Designing a nanobody against nascent polypeptide-associated complex protein

Target, nascent polypeptide-associated complex protein: MFGGGGMNPRKMQQMMEQMGIDVDELDATEVVISLDDGTEVVFSDPDVTKMDARGQETYQVLGDPVERDAADAIEAAPADDSDDTDDDDAIPQGDVDIVVQRASVPEDEAREALEAADGDLAAAIDHVDE

Starting nanobody, numbered sequentially along the chain: QVQLQESGGGLVQAGGSLRLSCAASGRTDSLKLLGWFRQAPGKEREFVAAVLLVLDLTYYADSVKGRFTISRDNAKNTVFLQMNSLKPEDTAVYYCAGIEVPTRRKRLYMTDYWGKGTQVTVSS

In silico complex, binder last:
Amino acid sequence: MFGGGGMNPRKMQQMMEQMGIDVDELDATEVVISLDDGTEVVFSDPDVTKMDARGQETYQVLGDPVERDAADAIEAAPADDSDDTDDDDAIPQGDVDIVVQRASVPEDEAREALEAADGDLAAAIDHVDE
Amino acid sequence: QVQLQESGGGLVQAGGSLRLSCAASGRTDSLKLLGWFRQAPGKEREFVAAVLLVLDLTYYADSVKGRFTISRDNAKNTVFLQMNSLKPEDTAVYYCAGIEVPTRRKRLYMTDYWGKGTQVTVSS
């Protein structure tokens, strides 16, 4: 029986290209989907396929995702930035920079949010993102 | 692991119509394209029509444009081929085909699935 496959893979690829369908496999190490409630869906080492057809791009992500809070992601990448903080009421610039980067807000707003949240980064980010 | 089952073939007079149906079952979430090919006696299998499932875009061979319409029932993973204004040249075995795009870790090429085919015969 000669019923295997049906088409040569090169011929199938040429047909897809003639239709204007571009398929690319991306060598992604991670995909993070940031949700509006402050959680993240994280795919480690996923299979990512990009498809472009008639000017519309889609990305398919296959893997075993886990959910995490955005604050845990910041803590899970600890630089050597944990100096002992004395009873200083000043907000560390590092924390301000994290809120600016994470919430896409000006430094003044990030500092104000941290003060309102008593230095809690996750609460400050959530407070600003409302 | 994808199974495709065609139905709706038969004998019809030239100028007539037929509607083919293809039900996809099994692990269908990886399919990107679902459609129809045909093979006349002594000829190579040729593309007829397909749907790109993620964007619901339709594609047709030039020889059938304006006469054939592909559609789908999303709830049942079924595609239909409405064939109008049939000609004796449309006589062939019609195959449902599904195309899965490989992932970078598991395969280097596209994987295709085929039904067993349904005969369409157009008498002059």
């Amino acid at each position: 029986m000669f019923g295997g496959g049906g088409m040569n893979p090169r011929k199938m690829q040429q047909m897809m290209e003639q239709m204007g369908i571009d398929v690319d496999e991306l060598d992604a190490t991670e995909v993070v989907i940031s949700l509006d409630d402050g959680t993240e869906v994280v795919f480690s080492d996923p299979d990512v396929t990009k498809m472009d057809a008639r000017g519309q791009e889609t990305y398919q992500v296959l893997g075993d995702p886990v959910e995490r809070d955005a604050a845990d992601a910041i803590e899970a990448a600890p630089a050597d930035d944990s100096d002992d903080t004395d009873d200083d009421d000043a907000i560390p610039q590092g924390d301000v920079d994290i809120v600016v980067q994470r919430a896409s807000v000006p430094e003044d707003e990030a500092r104000e949010a941290l003060e309102a949240a008593d230095g809690d980064l996750a609460a400050a980010i959530d407070h600003v993102d409302e | 692991q994808v199974q495709l089952q065609e139905s709706g073939g038969g004998l019809v007079q030239a100028g007539g119509s037929l509607r083919l149906s293809c039900a996809a079952s099994g692990r269908t979430d990886s399919l990107k394209l679902l459609g129809w090919f045909r093979q006349a006696p002594g000829k190579e299998r040729e593309f007829v029509a397909a749907v790109l499932l993620v964007l619901d875009l339709t594609y047709y061979a030039d020889s059938v444009k304006g006469r054939f319409t592909i559609s789908r029932d999303n709830a049942k993973n079924t595609v239909f081929l409405q064939m109008n204004s049939l000609k004796p040249e449309d006589t062939a075995v019609y195959y449902c085909a599904g195309i899965e795009v490989p992932t970078r870790r598991k395969r280097l090429y596209m994987t295709d699935y085929w039904g067993k085919g349904t005969q369409v015969t157009v008498s002059s």

All structures and binding effects here are computed rather than measured, so they may be mistaken.

Q: What does L55Y do in the nanobody's CDR2?

A: The candidate ranks lower than the starting design. Leu55 rests against the target's Gln56 and Thr58, and the larger tyrosine may not fit there. The candidate has no reliable pose to confirm this.

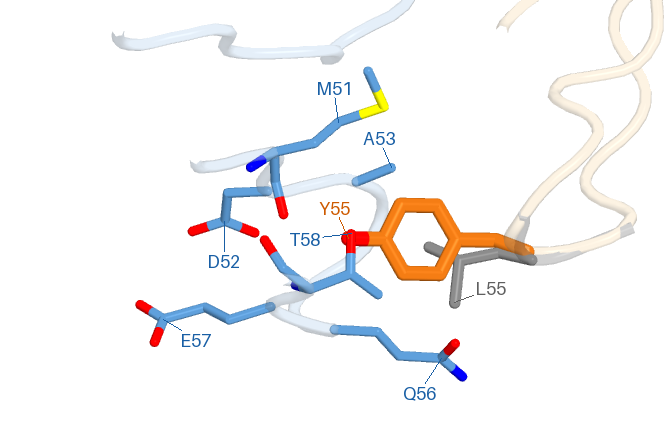
L55Y overlaid on the earlier pose near Gln56 and Thr58, with the old side chain gray, the new one orange and target residues blue. In every panel, a dashed line is a polar contact in that particular model; some don't hold up in repeat predictions, and the text doesn't count them.

Q: How does L52N, also in CDR2, fare?

A: Predicted binding is weaker. Leu52 lies against the target's Ile21 and Met51, a greasy patch that probably suits polar asparagine poorly, though the new pose is uncertain.

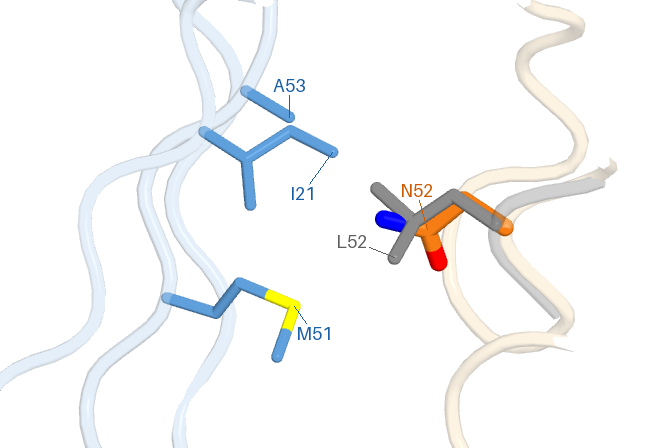
L52N overlaid on the earlier pose beside target Ile21, Met51 and Ala53.

Q: What about L57D in CDR2 with V101M in CDR3?

A: The pair is predicted to diminish binding. Leu57 contacts the target's Ala53 and Arg54, while Val101 meets target Val23. Added charge or extra length could disturb these contacts, but the pose is unreliable and neither mutation can be singled out.

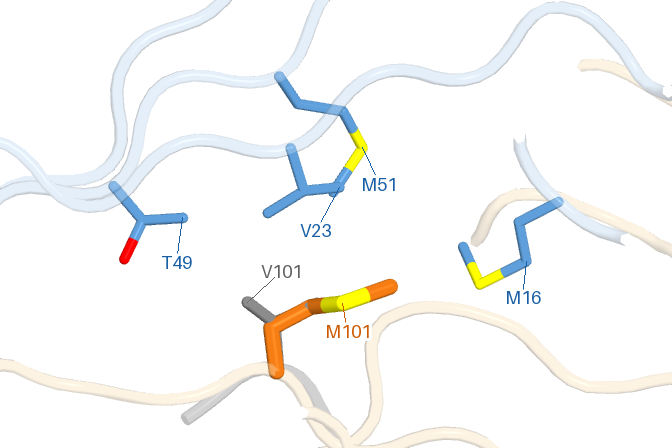
V101M near target Met16, Val23, Thr49 and Met51.

Q: What happens with L55W?

A: It ranks lower, and the starting design stays. Tryptophan, like tyrosine, yields no dependable pose, suggesting that the spot beside the target's Gln56 and Thr58 favors leucine over a broad ring.

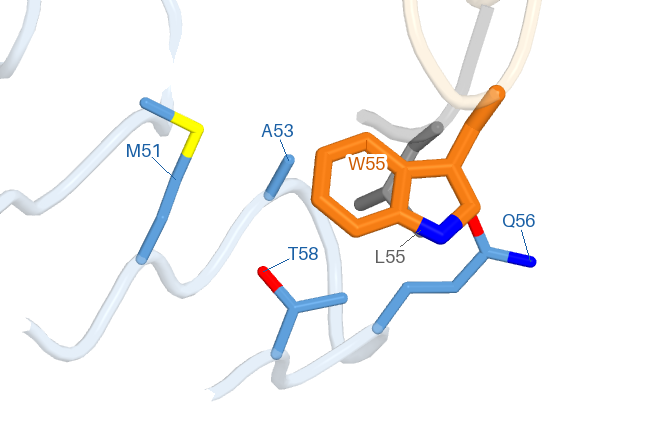
L55W near target Met51, Ala53, Gln56 and Thr58.

Q: What is the effect of D112S in CDR3?

A: Predicted binding is improved, and this becomes the best design so far. Asp112 only grazes the target's Gly5, Gly6, Met7 and Met12, and serine still brushes the methionines. No new contact explains the gain, but shedding a charge beside nonpolar residues may help.

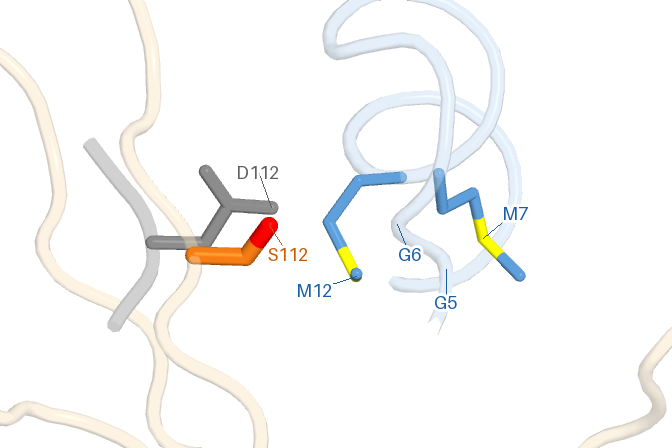
D112S beside target Gly5, Gly6, Met7 and Met12.

Q: How does L55R combine with T103L in CDR3?

A: Predicted binding is much weaker. Arginine replaces the leucine that meets the target's Gln56 and Thr58, and leucine replaces a threonine lying lightly against target Glu25, Asp47, Thr49 and Leu62. Either change could be responsible, and no trustworthy pose emerges.

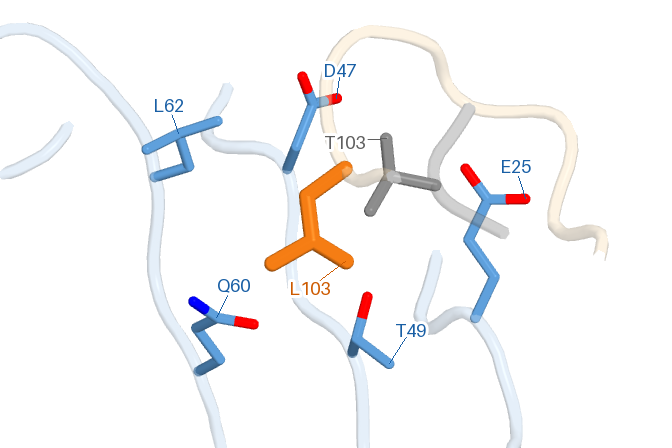
T103L near target Glu25, Asp47, Thr49, Gln60 and Leu62.

Q: What comes of Y59I in CDR2 with P102R in CDR3?

A: Predicted binding is essentially unchanged, and neither mutation is kept. Tyr59 spans the target's Met19, Ile21 and Arg54, whereas isoleucine keeps only Ile21. Arg102, like the proline, just skims target Thr49. The pose shifts, and the nanobody's Leu33 and Phe37 pick up target Met19, perhaps offsetting the losses.

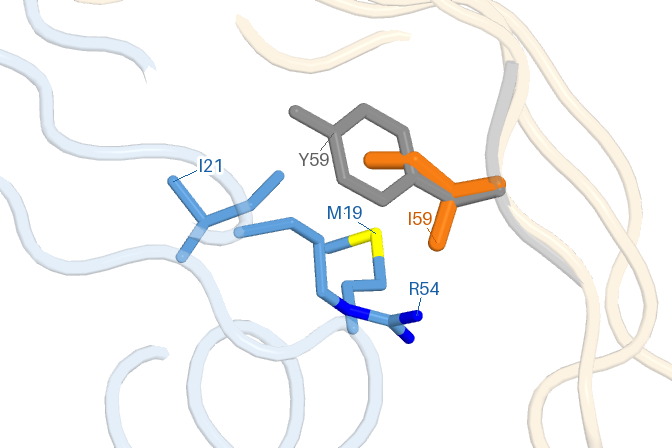
Y59I near target Met19, Ile21 and Arg54, with the old binder overlaid on the new pose.

Q: What does L57D do alone?

A: It ranks far lower than the best design so far. Aspartate might seem a partner for the target's Arg54, but no credible pose supports that pairing. Leucine's nonpolar contact with Arg54 and neighboring Ala53 is probably worth more.

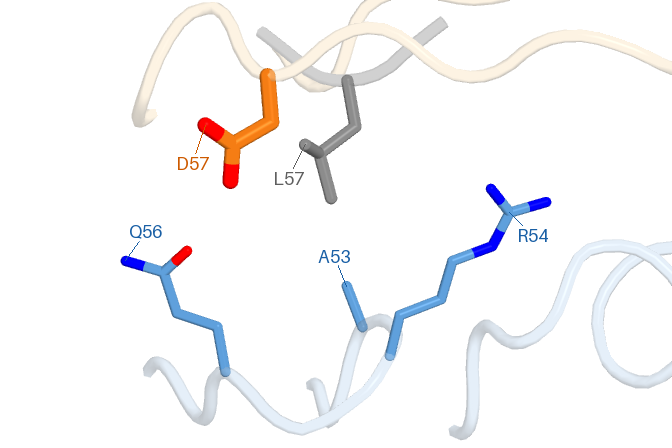
L57D beside target Ala53, Arg54 and Gln56.

Q: How about L57Y with M110I in CDR3?

A: Together they are predicted to boost binding, and both join D112S in the best design so far. Tyr57 keeps the target's Ala53 and Arg54 and also reaches Gln56. The shorter Ile110 retains target Met12 and Gln13 but gives up Met16. The ring's wider coverage is a plausible benefit, though the mutations are not tested separately.

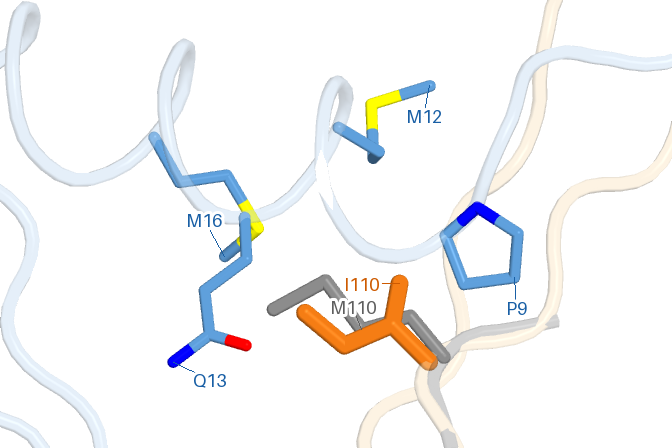
M110I near target Pro9, Met12, Gln13 and Met16.

Q: What follows from A50Q in CDR2?

A: Predicted binding is reduced. Ala50 has no stable target contact, while glutamine leans on the target's Met19 and hydrogen bonds to its backbone. However, the pose moves: nanobody Leu33 loses target Met16, and nanobody Phe37 trades target Met7 and Met12 for Gln18 and Met19. The rearrangement apparently costs more than the new bond returns.

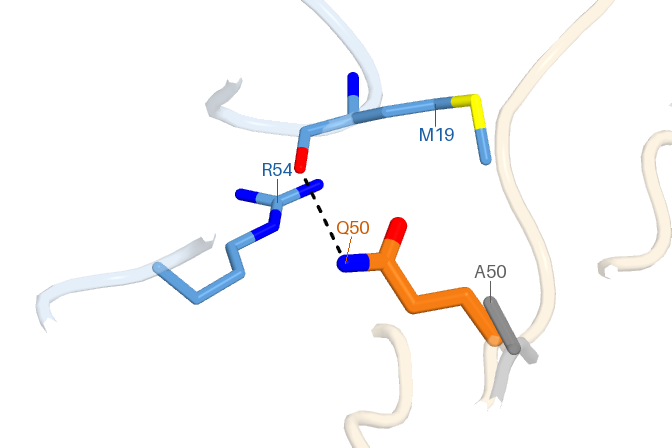
A50Q near target Met19 and Arg54, with the old binder overlaid on the new pose.

Q: Where does Y57K land?

A: It ranks far lower. Lysine loses the target's Gln56 and hardly reaches Ala53 and Arg54, whose positive charge may repel it. The neighbors suffer too: nanobody Leu55 loses target Thr58, nanobody Thr58 loses its backbone hydrogen bond to Arg54, and nanobody Tyr59 loses target Met19. Taken with L57D, this suggests that position 57 needs an uncharged, bulky side chain.

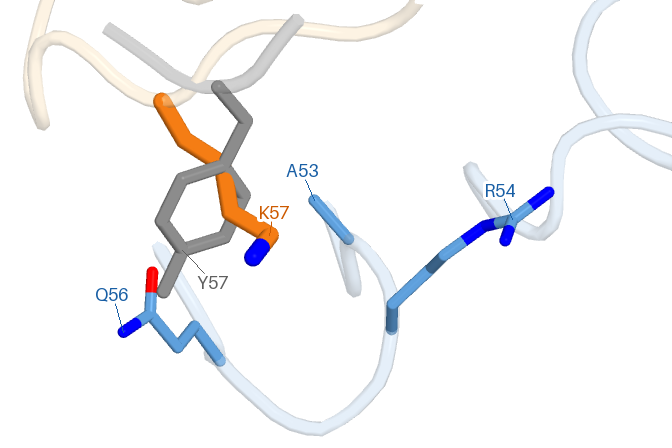
Y57K beside target Ala53, Arg54 and Gln56.

Q: What does P102V do in CDR3?

A: Predicted binding is stronger, and the mutation is carried forward. Proline grazes the target's Glu25 and Thr49, and valine's contacts with target Thr49, Gln60, Leu62 and Ile98 are similarly light. The clearer change is next door, where nanobody Thr103 settles against Glu25 and forms backbone and side-chain hydrogen bonds with Thr49. Replacing the rigid proline with valine, which favors extended backbones, may let the loop line up with this target strand.

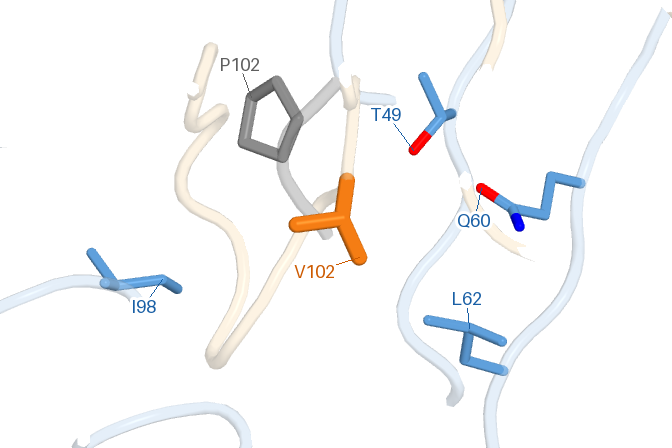
P102V near target Thr49, Gln60, Leu62 and Ile98, with the old binder overlaid on the new pose.

Q: How does T58L in CDR2 compare?

A: It ranks about the same and is not kept. Both residues hydrogen bond to the target's Arg54 through their backbone, which likely explains why the side chain matters little.

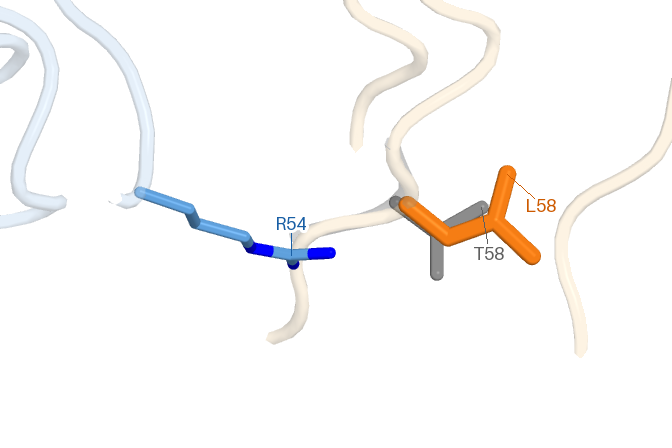
T58L beside target Arg54.

Q: What about T103K with S112K?

A: The pair is predicted to diminish binding sharply, and its pose is uncertain. Lysine might seem suited to the target's nearby Glu25 and Asp47, but it removes the Thr103 hydroxyl that bonds to target Thr49. At 112, a charge returns where serine brushes target Met7, Met12 and Gln101. Either could account for the drop.

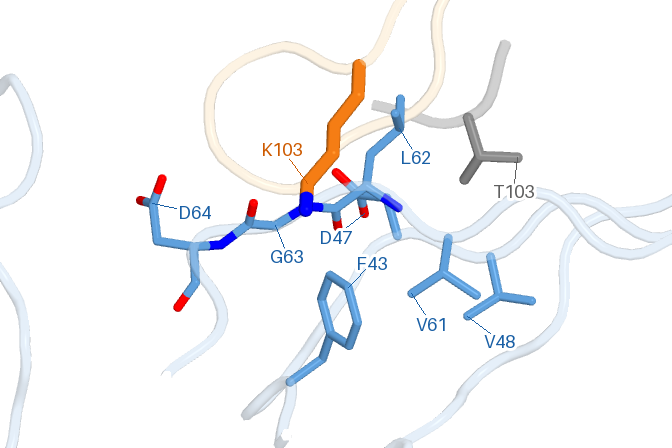
T103K overlaid on the earlier pose near target Asp47, Val48, Val61 and Leu62.

Q: How do L108D and Y109E fare in CDR3?

A: Predicted binding is greatly reduced. Leu108 lies along the target's Val23, Asp24 and Glu25. Aspartate keeps only Glu25, bonding to its backbone but sitting near its like charge. Glu109 loses the tyrosine's contacts with target Ile98 and Leu121. Nanobody Arg107 gains a backbone bond to Glu25, but Thr103 and Lys106 lose theirs to target Thr49 and Asp47. Lost packing and repulsion probably both contribute.

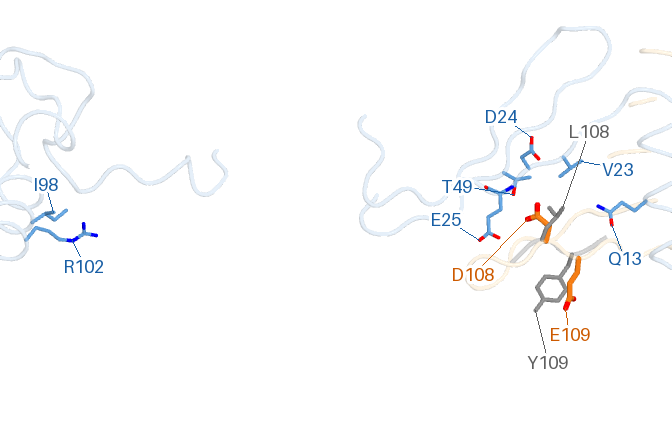
L108D and Y109E near target Val23, Asp24, Glu25 and Ile98.

Q: What does V54I do in CDR2?

A: Predicted binding is effectively unchanged, so valine stays. Either side chain only brushes the target's Thr58, and the added carbon seems to offer little. Elsewhere, nanobody Arg45 loses its packing against target Gly5.

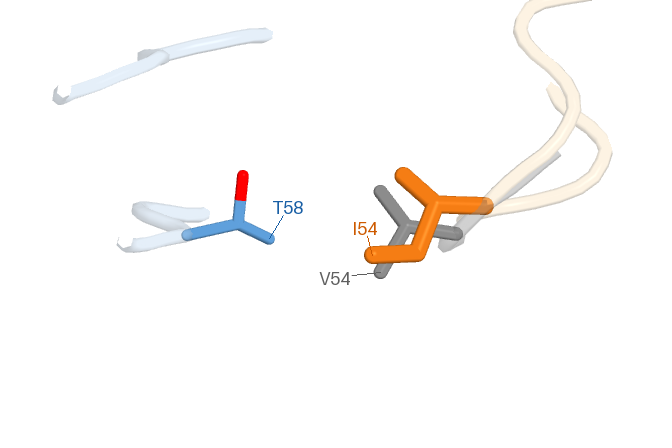
V54I beside target Thr58.

Q: Which design is best overall?

A: The one carrying L57Y, P102V, M110I and D112S ranks far higher than the start, with moderate confidence in its predicted interface.

Final nanobody: QVQLQESGGGLVQAGGSLRLSCAASGRTDSLKLLGWFRQAPGKEREFVAAVLLVLDYTYYADSVKGRFTISRDNAKNTVFLQMNSLKPEDTAVYYCAGIEVVTRRKRLYITSYWGKGTQVTVSS

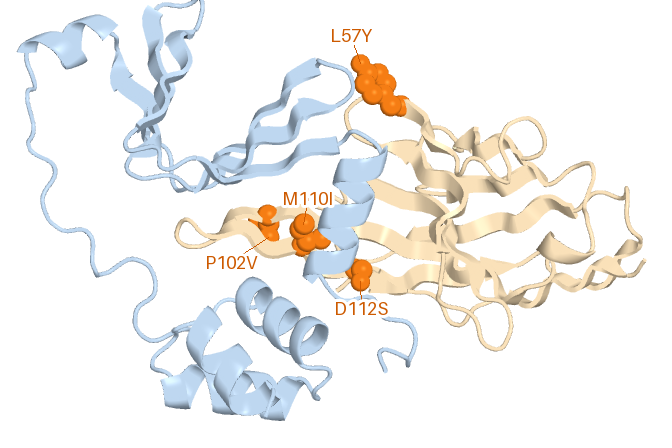
The final complex, with the target pale blue, the nanobody pale orange and side chains that differ from the start as orange spheres.

Q: What does this target want from a binder?

A: The predictions favor broad nonpolar contact. The nanobody's Leu33, Phe37, Phe47, Ile99, Ile110 and Trp114 cover the methionine-rich stretch from target Met7 to Met19, though only position 110 is varied. In CDR2, they favor leucine at 52 against target Met51, leucine at 55 against target Gln56 and Thr58, and tyrosine or leucine at 57 over target Ala53 and Arg54.

In CDR3, they favor valine at 102, threonine at 103 to bond with target Thr49, and small, neutral serine at 112. Leu108 along target Val23 to Glu25 and Tyr109 against target Ile98 and Leu121 appear worth keeping, although they are tested only together. Nanobody Arg27, Arg104 and Lys106 form modelled salt bridges with target Asp97, Asp95 and Asp45, respectively, but their importance is untested.

The predictions disfavor glutamine at nanobody position 50, asparagine at 52, aromatic rings at 55, either charge at 57, paired lysines at 103 and 112, and paired acids at 108 and 109.